# Fitting a nanobody to a HEAT repeat protein

A tyrosine projects from a helix of the target, a HEAT repeat domain-containing protein from Planctomycetota, offering a binder both a ring to pack against and a hydroxyl for hydrogen bonding. The binder here is a 114-residue nanobody. All structures and binding effects described below are computed predictions, and none is an experimental finding.

Target sequence: MARRSFLLLLATFALLGGALSCRKPTSEVRAELVSGTPTQQARAAVRLAGRQDVESVPDLIRLLDDQDPAVRMYAIMALQDLTGRTYGYKFYASEQERAAAIQRWREALRRGEIPAAVRQEGV

Starting nanobody: QVQLQESGGGLVQAGGSLRLSCAASGSINPIFKMGWYRQAPGKQREFVAISGGDERVSAGSVKGRFTISRDNAKNTVYLQMNSLEPEDTAVYYCNVIYNFDLYWGQGTQVTVSA

Computed backbone of the complex, before any changes:
């Protein structure tokens, strides 16, 4: 009786511990995209694209206007992976050329021409 | 897990050339993007060049002087740097997008003397 209960508790604890160490929750990765350092934002963009997280599309579009060219680059790569589109955006272009492309992204989002999920819990 | 080994940095006079190498351990699919970034003292990390599949893109500040190339059989990306200027002095970092994550090397120092 007591031996089976003890073994079940140990197995449950091991499974729970292992699961917590394998992968960040998507909500935490989204938080890094929004408010992380440039390196964290770059990594978050790549990870969210890999998870096919279309809910992040509006936040990725905002990062197309970031001052860090690396952040802009990973944002457009993630957007292209998620949507199949670039709308002519080049992260290395002039500020004026980038602003014009960002406006095309914002207009496409407003018209429902690209996937953008409604966030459930304010993430 | 991917490990990146950078080499080829050093001291060079202005107008000279260097070739940086970045070898990735493990199996890297040829379509995965690999690139070069640099960080000068007191400045933010700056994009230099990226290669993935048949695409090659370079920053405007190095266009025409730096060329990225790739040897997929060796899982290695190269940065040929010509017409070097003192303003190119920086730590140069390689990276790769692999398995939906971003991996960085430890960097290699390039110093361009006047």
């Amino acid at each position: 009786m007591a031996r089976r209960s003890f073994l079940l508790l140990l197995a449950t604890f091991a499974l729970l511990g292992g699961a917590l160490s394998c992968r960040k929750p998507t909500s935490e990765v989204r938080a890094e995209l929004v408010s992380g350092t440039p390196t964290q934002q770059a990594r978050a963009a790549v990870r969210l694209a890999g998870r096919q997280d279309v809910e992040s599309v509006p936040d990725l579009i905002r990062l197309l206007d970031d001052q860090d060219p690396a952040v802009r680059m990973y944002a457009i790569m993630a957007l292209q992976d998620l949507t199949g589109r670039t709308y002519g955006y080049k992260f290395y272009a002039s500020e004026q050329e980038r602003a014009a492309a960002i406006q095309r992204w914002r207009e496409a989002l407003r018209r429902g021409e690209i996937p953008a999920a409604v966030r459930q819990e304010g993430v | 897990q991917v490990q990146l080994q950078e080499s080829g940095g050093g001291l060079v006079q202005a107008g000279g050339s260097l070739r940086l190498s970045c070898a990735a351990s493990g199996s890297i699919n040829p379509i995965f993007k690999m690139g070069w970034y640099r960080q000068a003292p007191g400045k933010q990390r700056e994009f230099v060049a990226i290669s993935g599949g048949d695409e090659r893109v370079s920053a405007g500040s190095v266009k025409g002087r730096f060329t990225i190339s790739r040897d997929n059989a060796k899982n290695t990306v190269y940065l040929q740097m010509n017409s070097l200027e003192p303003e190119d002095t920086a730590v140069y970092y390689c990276n790769v997008i692999y398995n939906f994550d971003l991996y960085w090397g430890q960097g290699t120092q390039v110093t361009v003397s006047a």

Numbering is sequential along each chain and follows no antibody scheme. That tyrosine is the target's Y74, which initially meets Y37 of the binder's framework and N95, I97 and L102 of its third binding loop, CDR3. Elsewhere the target presents the basic R43 and R47, the nonpolar M73 and M77, and the aromatic loop residues F91 and Y92. Each trial makes replacements in the baseline, meaning the best binder so far.

1. Relative to the starting baseline, E55Y/F100Y is predicted to bind better. In CDR2, E55 has no steady partner, whereas Y55 lies against the target's F91 and Y92. In CDR3, F100 touches the target's G50; Y100 keeps that contact, adds A49 and hydrogen bonds to D81. Both the aromatic packing and the added hydroxyl could help, and their shares cannot be separated. Both replacements are carried forward.

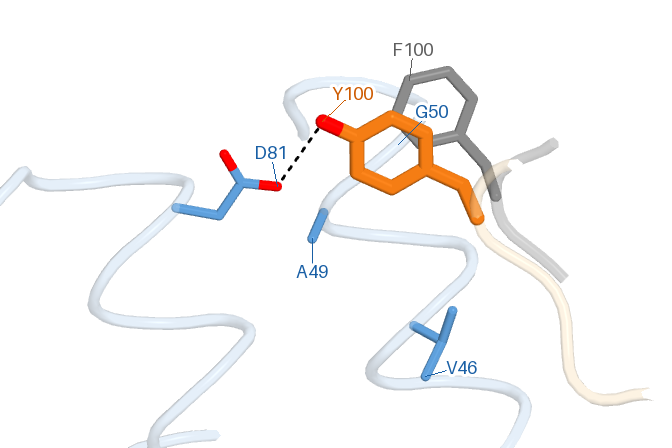
F100Y, with the old side chain in gray, the new one in orange, and target residues V46, A49, G50 and D81 in blue. Only one of the repeated predictions is pictured each time, with dashes for its possible hydrogen bonds; the text follows the consensus of the predictions, so the two can differ.

2. The K33E/D101L variant's affinity is estimated to be far lower than the baseline's. K33 in CDR1 normally rests on the target's M73 and M77, while D101 in CDR3 forms a salt bridge with R47. The variant cannot be placed reliably, so its contacts are unknown. Losing the charge pair is a plausible cause, though the charge reversal at 33 may contribute.

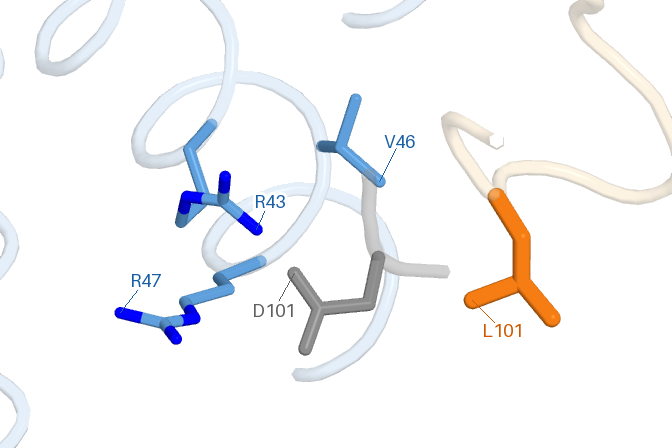
D101L beside target residues R43, V46 and R47.

3. With Y100A/D101L in place, the target is predicted to be engaged far worse than by the baseline. No dependable binding arrangement emerges. Alanine lacks the ring that covers the target's A49 and G50 and the hydroxyl that reaches D81, while leucine cannot form a salt bridge with R47. Either loss could be responsible.

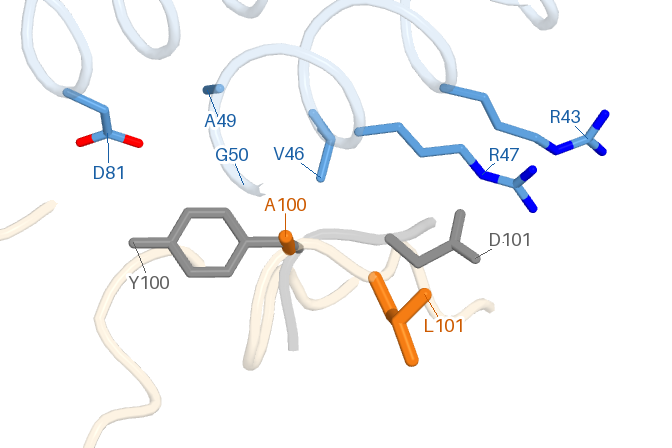
Y100A/D101L with target residues R43, R47, A49, G50 and D81.

4. Predicted affinity after V57T/N95L is greatly reduced. In the baseline, V57 in CDR2 sits against the target's F91 and Y92, and N95 hydrogen bonds to Y74. The variant's position is uncertain, but chemistry suggests a mismatch at each site: threonine brings a hydroxyl to a nonpolar contact, and leucine removes a hydrogen-bonding amide.

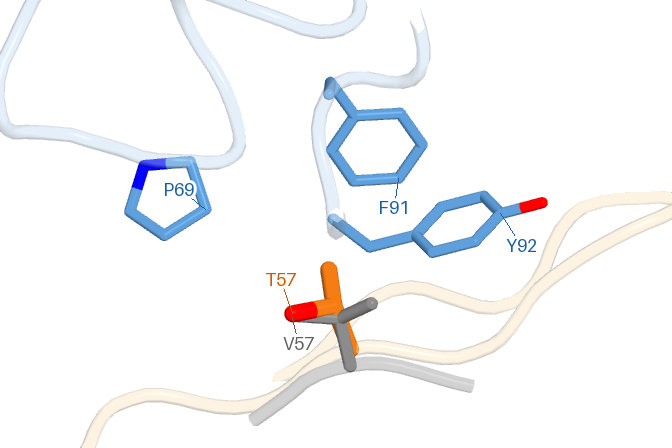
V57T, laid onto the baseline pose, near target residues P69, F91 and Y92.

5. Compared with the baseline, L102V is predicted to bind worse. L102 nestles among the target's A42, R43, V46 and Y74. Valine is also nonpolar, but it is shorter and branches closer to the backbone, so it may fill this space poorly. That remains an inference, since the variant yields no trustworthy complex.

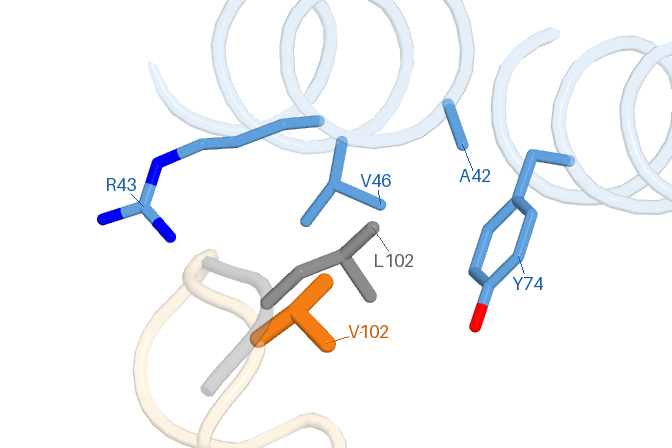
L102V among target residues A42, R43, V46 and Y74.

6. The affinity of L102Q is estimated to fall far below the baseline's. Glutamine has the length that valine lacks, but it would put a polar amide where leucine meets the target's A42, V46 and Y74. Its actual contacts are unresolved. Together with L102V, this suggests that both shape and nonpolar character matter here.

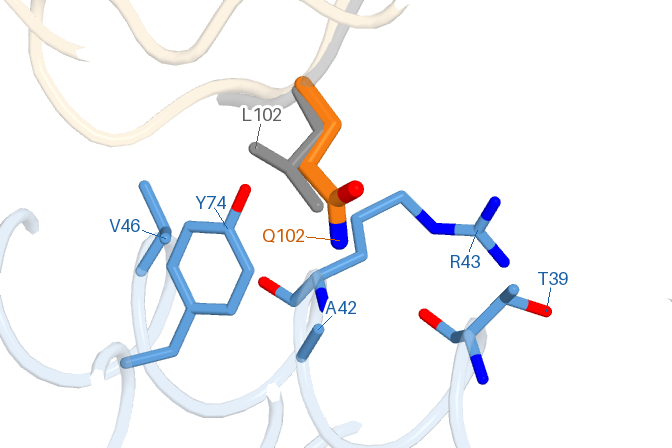
L102Q, superimposed on the baseline pose, with target residues A42, R43, V46 and Y74.

7. With I50L/Y55R, the target is expected to be engaged far less well than by the baseline. In CDR2, I50 contacts the target's M73, and Y55 contacts F91 and Y92. The variant has no reliable placement. Leucine's different branching may fit poorly, or charged, flexible arginine may be a poor substitute for a ring among other rings.

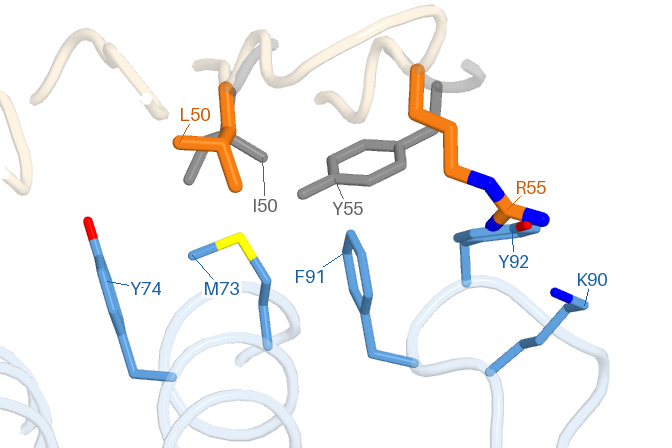
I50L/Y55R, laid onto the baseline pose, with target residues M73, Y74, K90, F91 and Y92.

8. Computed affinity after I97V/D101E is improved. V97 keeps isoleucine's contacts with the target's V46 and Y74 but gives up M77. Where the baseline's D101 pairs with R47, E101 forms salt bridges with both R43 and R47, and the binder's I50 also gains contact with F91. Glutamate's longer reach may explain the gain, although it is not tested alone. This variant becomes the baseline.

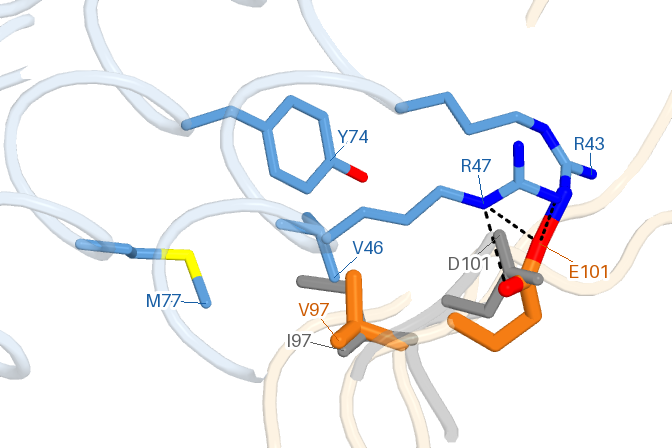
I97V/D101E with target residues R43, V46, R47, Y74 and M77.

9. Relative to the new baseline, Y100T is expected to bind far worse. Threonine still touches the target's G50 but loses A49 and the hydrogen bond to D81. The binder's V57 also loses F91, and new contacts, including a hydrogen bond from framework Q44 to the target's Q67, apparently fail to compensate. A hydroxyl alone seems insufficient without the ring that carries it outward.

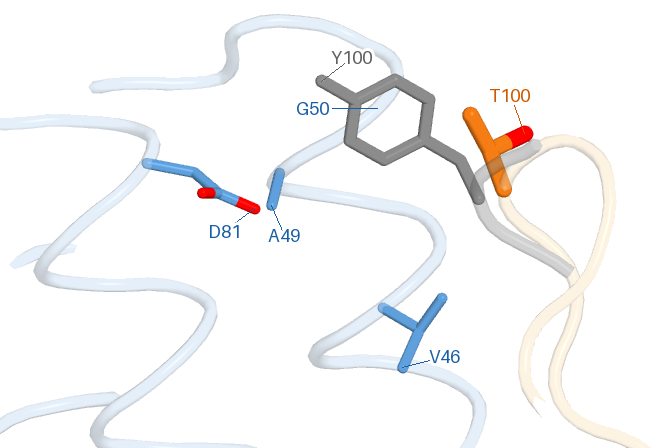
Y100T beside target residues V46, A49, G50 and D81.

10. The V57L/L102E variant's estimated affinity is far lower than the baseline's. Leucine adds bulk where V57 meets the target's F91 and Y92, and glutamate brings a charge to the largely nonpolar patch that L102 covers. No convincing complex results. Given L102Q, the glutamate is a reasonable suspect despite the target's nearby R43, but V57L may share the blame.

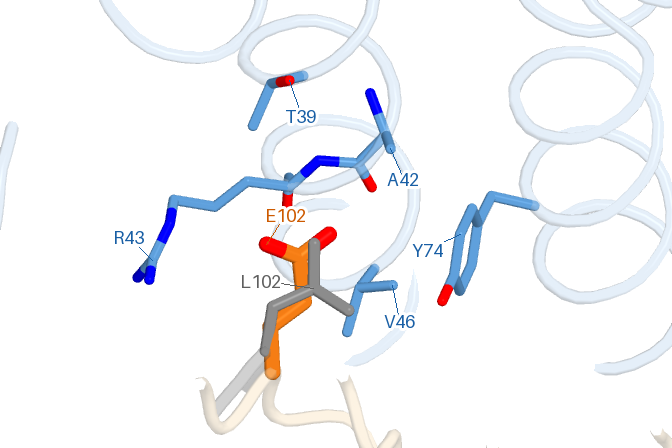
L102E, superimposed on the baseline pose, with target residues A42, R43, V46 and Y74.

11. With K33A/D54L in place, modelled engagement of the target is worse than the baseline's. K33 leans on the target's M77, whereas A33 only grazes M73 and Y74. Position 54 in CDR2 has no steady contact before or after. Alanine may simply offer too little packing surface, though an indirect effect of D54L is possible. Gains elsewhere, such as the binder's F32 reaching M77, do not make up the difference.

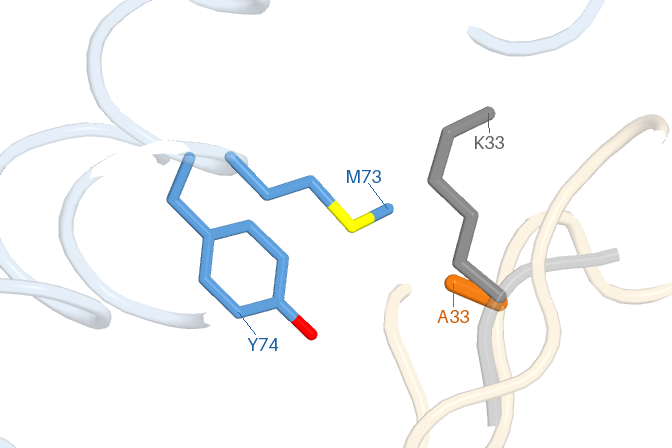
K33A near target residues M73 and Y74, with the old binder laid onto the new pose.

12. Expected affinity after E101L/L102E is sharply reduced. The pair swaps the order of an acid and a leucine, preserving the loop's net charge, yet the variant finds no well-defined placement. Location therefore seems to matter: the acid suits 101, facing the target's R43 and R47, and the leucine suits 102, against A42, V46 and Y74.

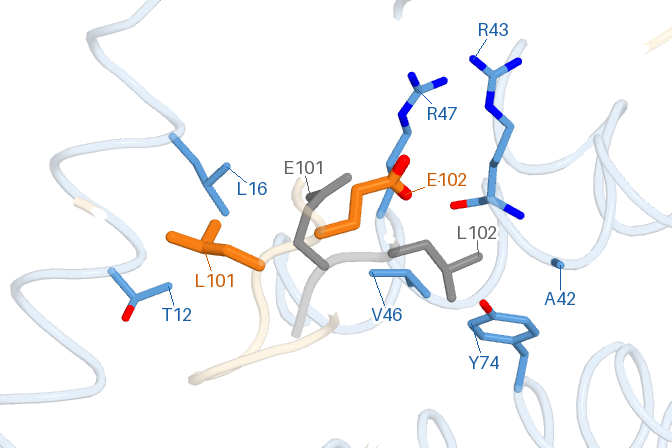
E101L/L102E with target residues A42, R43, V46, R47 and Y74.

13. Against the baseline, E101F is predicted to bind far worse. Phenylalanine cannot reproduce glutamate's salt bridges to the target's R43 and R47, and the resulting complex is too uncertain to interpret. This lone replacement supports what the paired trials with leucine at 101 suggest, that the arginines favor a negatively charged partner.

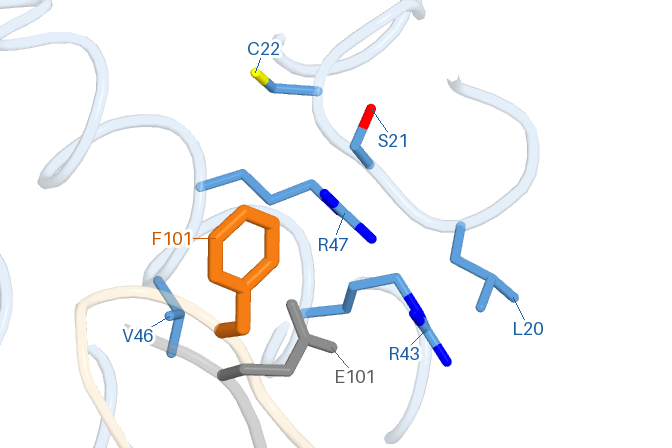
E101F with target residues including R43, V46 and R47.

14. The affinity of V97A/Y100G is estimated to be far below the baseline's. A97 keeps the target's V46 but no longer reaches Y74. G100 merely brushes V46, R47 and G50, with no bond to D81, and the binder's I50 loses F91. Trimming both side chains probably leaves too little of CDR3 against the helices.

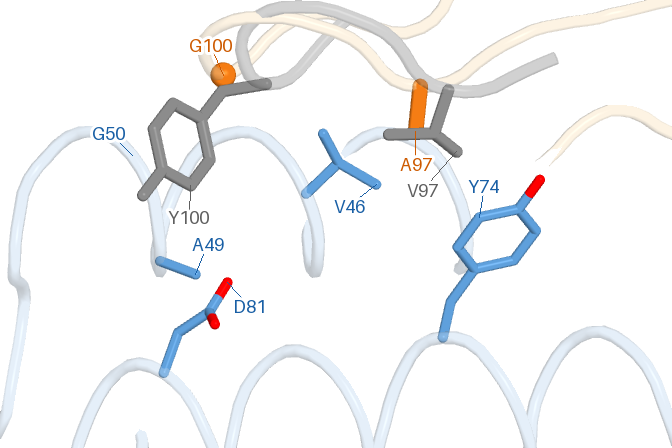
V97A/Y100G with target residues V46, A49, G50, Y74 and D81.

15. With D54E/V97T, the target is predicted to be engaged less well than by the baseline. Neither acid at 54 makes a lasting contact. Threonine resembles valine in shape and still touches the target's V46, but contact with Y74 disappears. Exchanging a methyl for a hydroxyl on this nonpolar surface is the likelier cause, although it is not isolated.

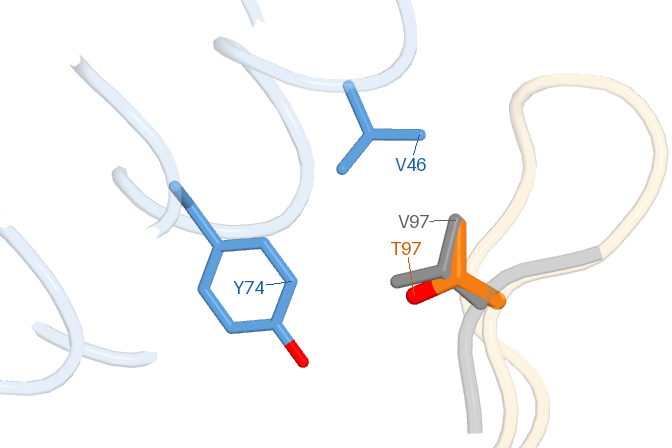
V97T beside target residues V46 and Y74.

16. Modelled affinity after N95Y is greatly reduced. The compact N95 hydrogen bonds to the target's Y74. Tyrosine can also form hydrogen bonds, but its hydroxyl sits much farther out and its ring may crowd the interface. With no credible placement for the variant, that explanation stays tentative.

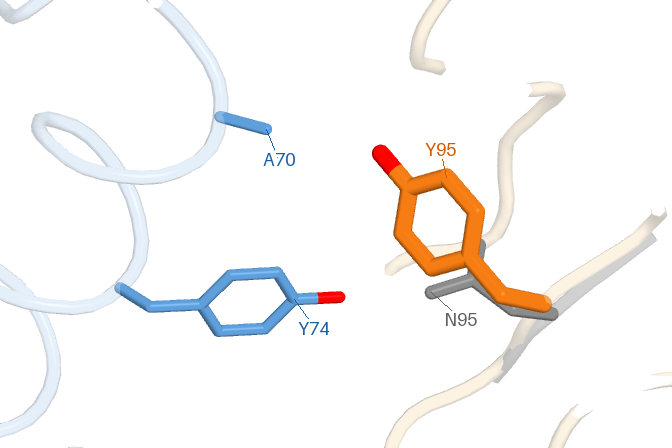
N95Y near target residues A70 and Y74.

17. Relative to the baseline, V97L/Y100V is expected to bind far worse. L97 retains the target's V46 and Y74, but V100 only skims V46, abandoning A49, G50 and D81. The binder shifts, its framework picking up the target's Q67 and P69 while V57 loses F91. Removal of the tyrosine is the likelier cause, consistent with Y100T.

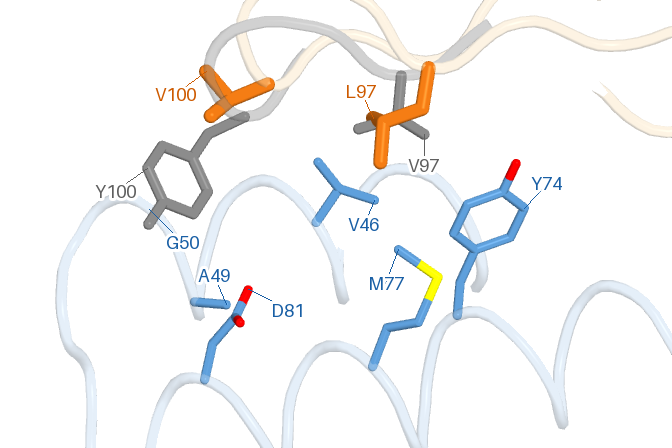
V97L/Y100V with target residues V46, A49, G50, Y74, M77 and D81.

18. The K33P variant's affinity is estimated to be far higher than the baseline's. Where lysine contacts the target's M77, proline fits against both M73 and M77. The binder's I50 also gains Y74, and V97 reaches M77. Proline's uncharged ring may suit the methionines while offering more surface than alanine, and it may also stiffen CDR1. The replacement is kept.

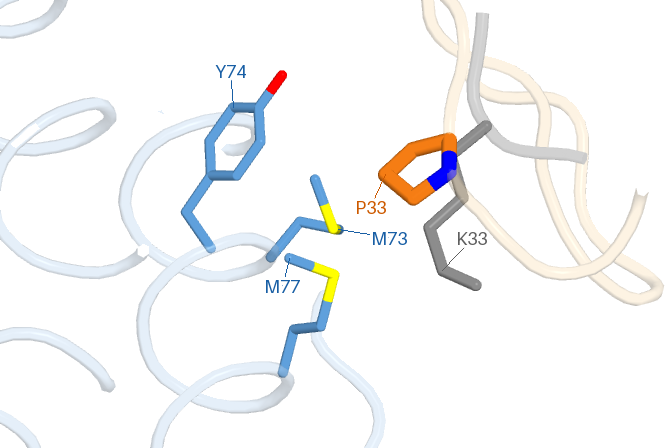
K33P beside target residues M73, Y74 and M77.

The best design carries K33P/E55Y/I97V/F100Y/D101E. Its interface is modelled with confidence, and it is predicted to bind far better than the starting nanobody.

Final sequence: QVQLQESGGGLVQAGGSLRLSCAASGSINPIFPMGWYRQAPGKQREFVAISGGDYRVSAGSVKGRFTISRDNAKNTVYLQMNSLEPEDTAVYYCNVVYNYELYWGQGTQVTVSA

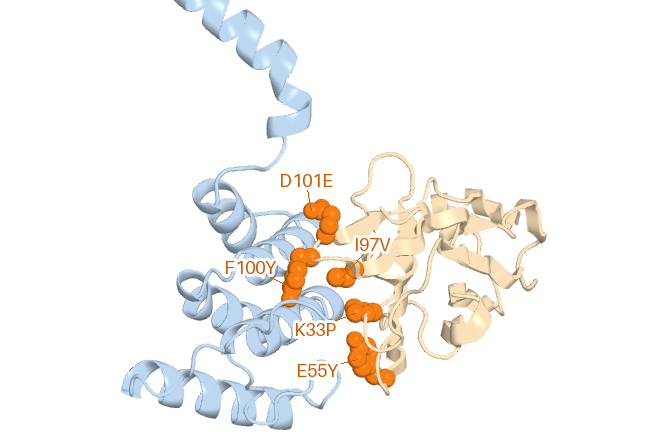
The whole final complex, with the target in pale blue, the binder in pale orange, and side chains that differ from the start as orange spheres.

For this target, the predictions favor a CDR3 that matches the helices residue by residue. The target's Y74 is best met by a small hydrogen-bonding asparagine at binder position 95, with nonpolar valine at 97 and leucine at 102. Tyrosine at 100 covers the target's A49 and G50 and hydrogen bonds to D81, and in the final model to R119 as well. An acid at 101 pairs with the target's R47, and in some models with R43.

Outside CDR3, the predictions favor proline at 33 against the target's methionines, the only gain traced to a single replacement. They also support keeping the binder's nonpolar I50 and V57 and aromatic Y55 over the target's M73, F91 and Y92, though these positions are tested only in paired replacements. They argue against shrinking 100, removing the charge at 101, adding bulk at 95, or making 102 shorter or polar, and more tentatively against a tiny or polar side chain at 97.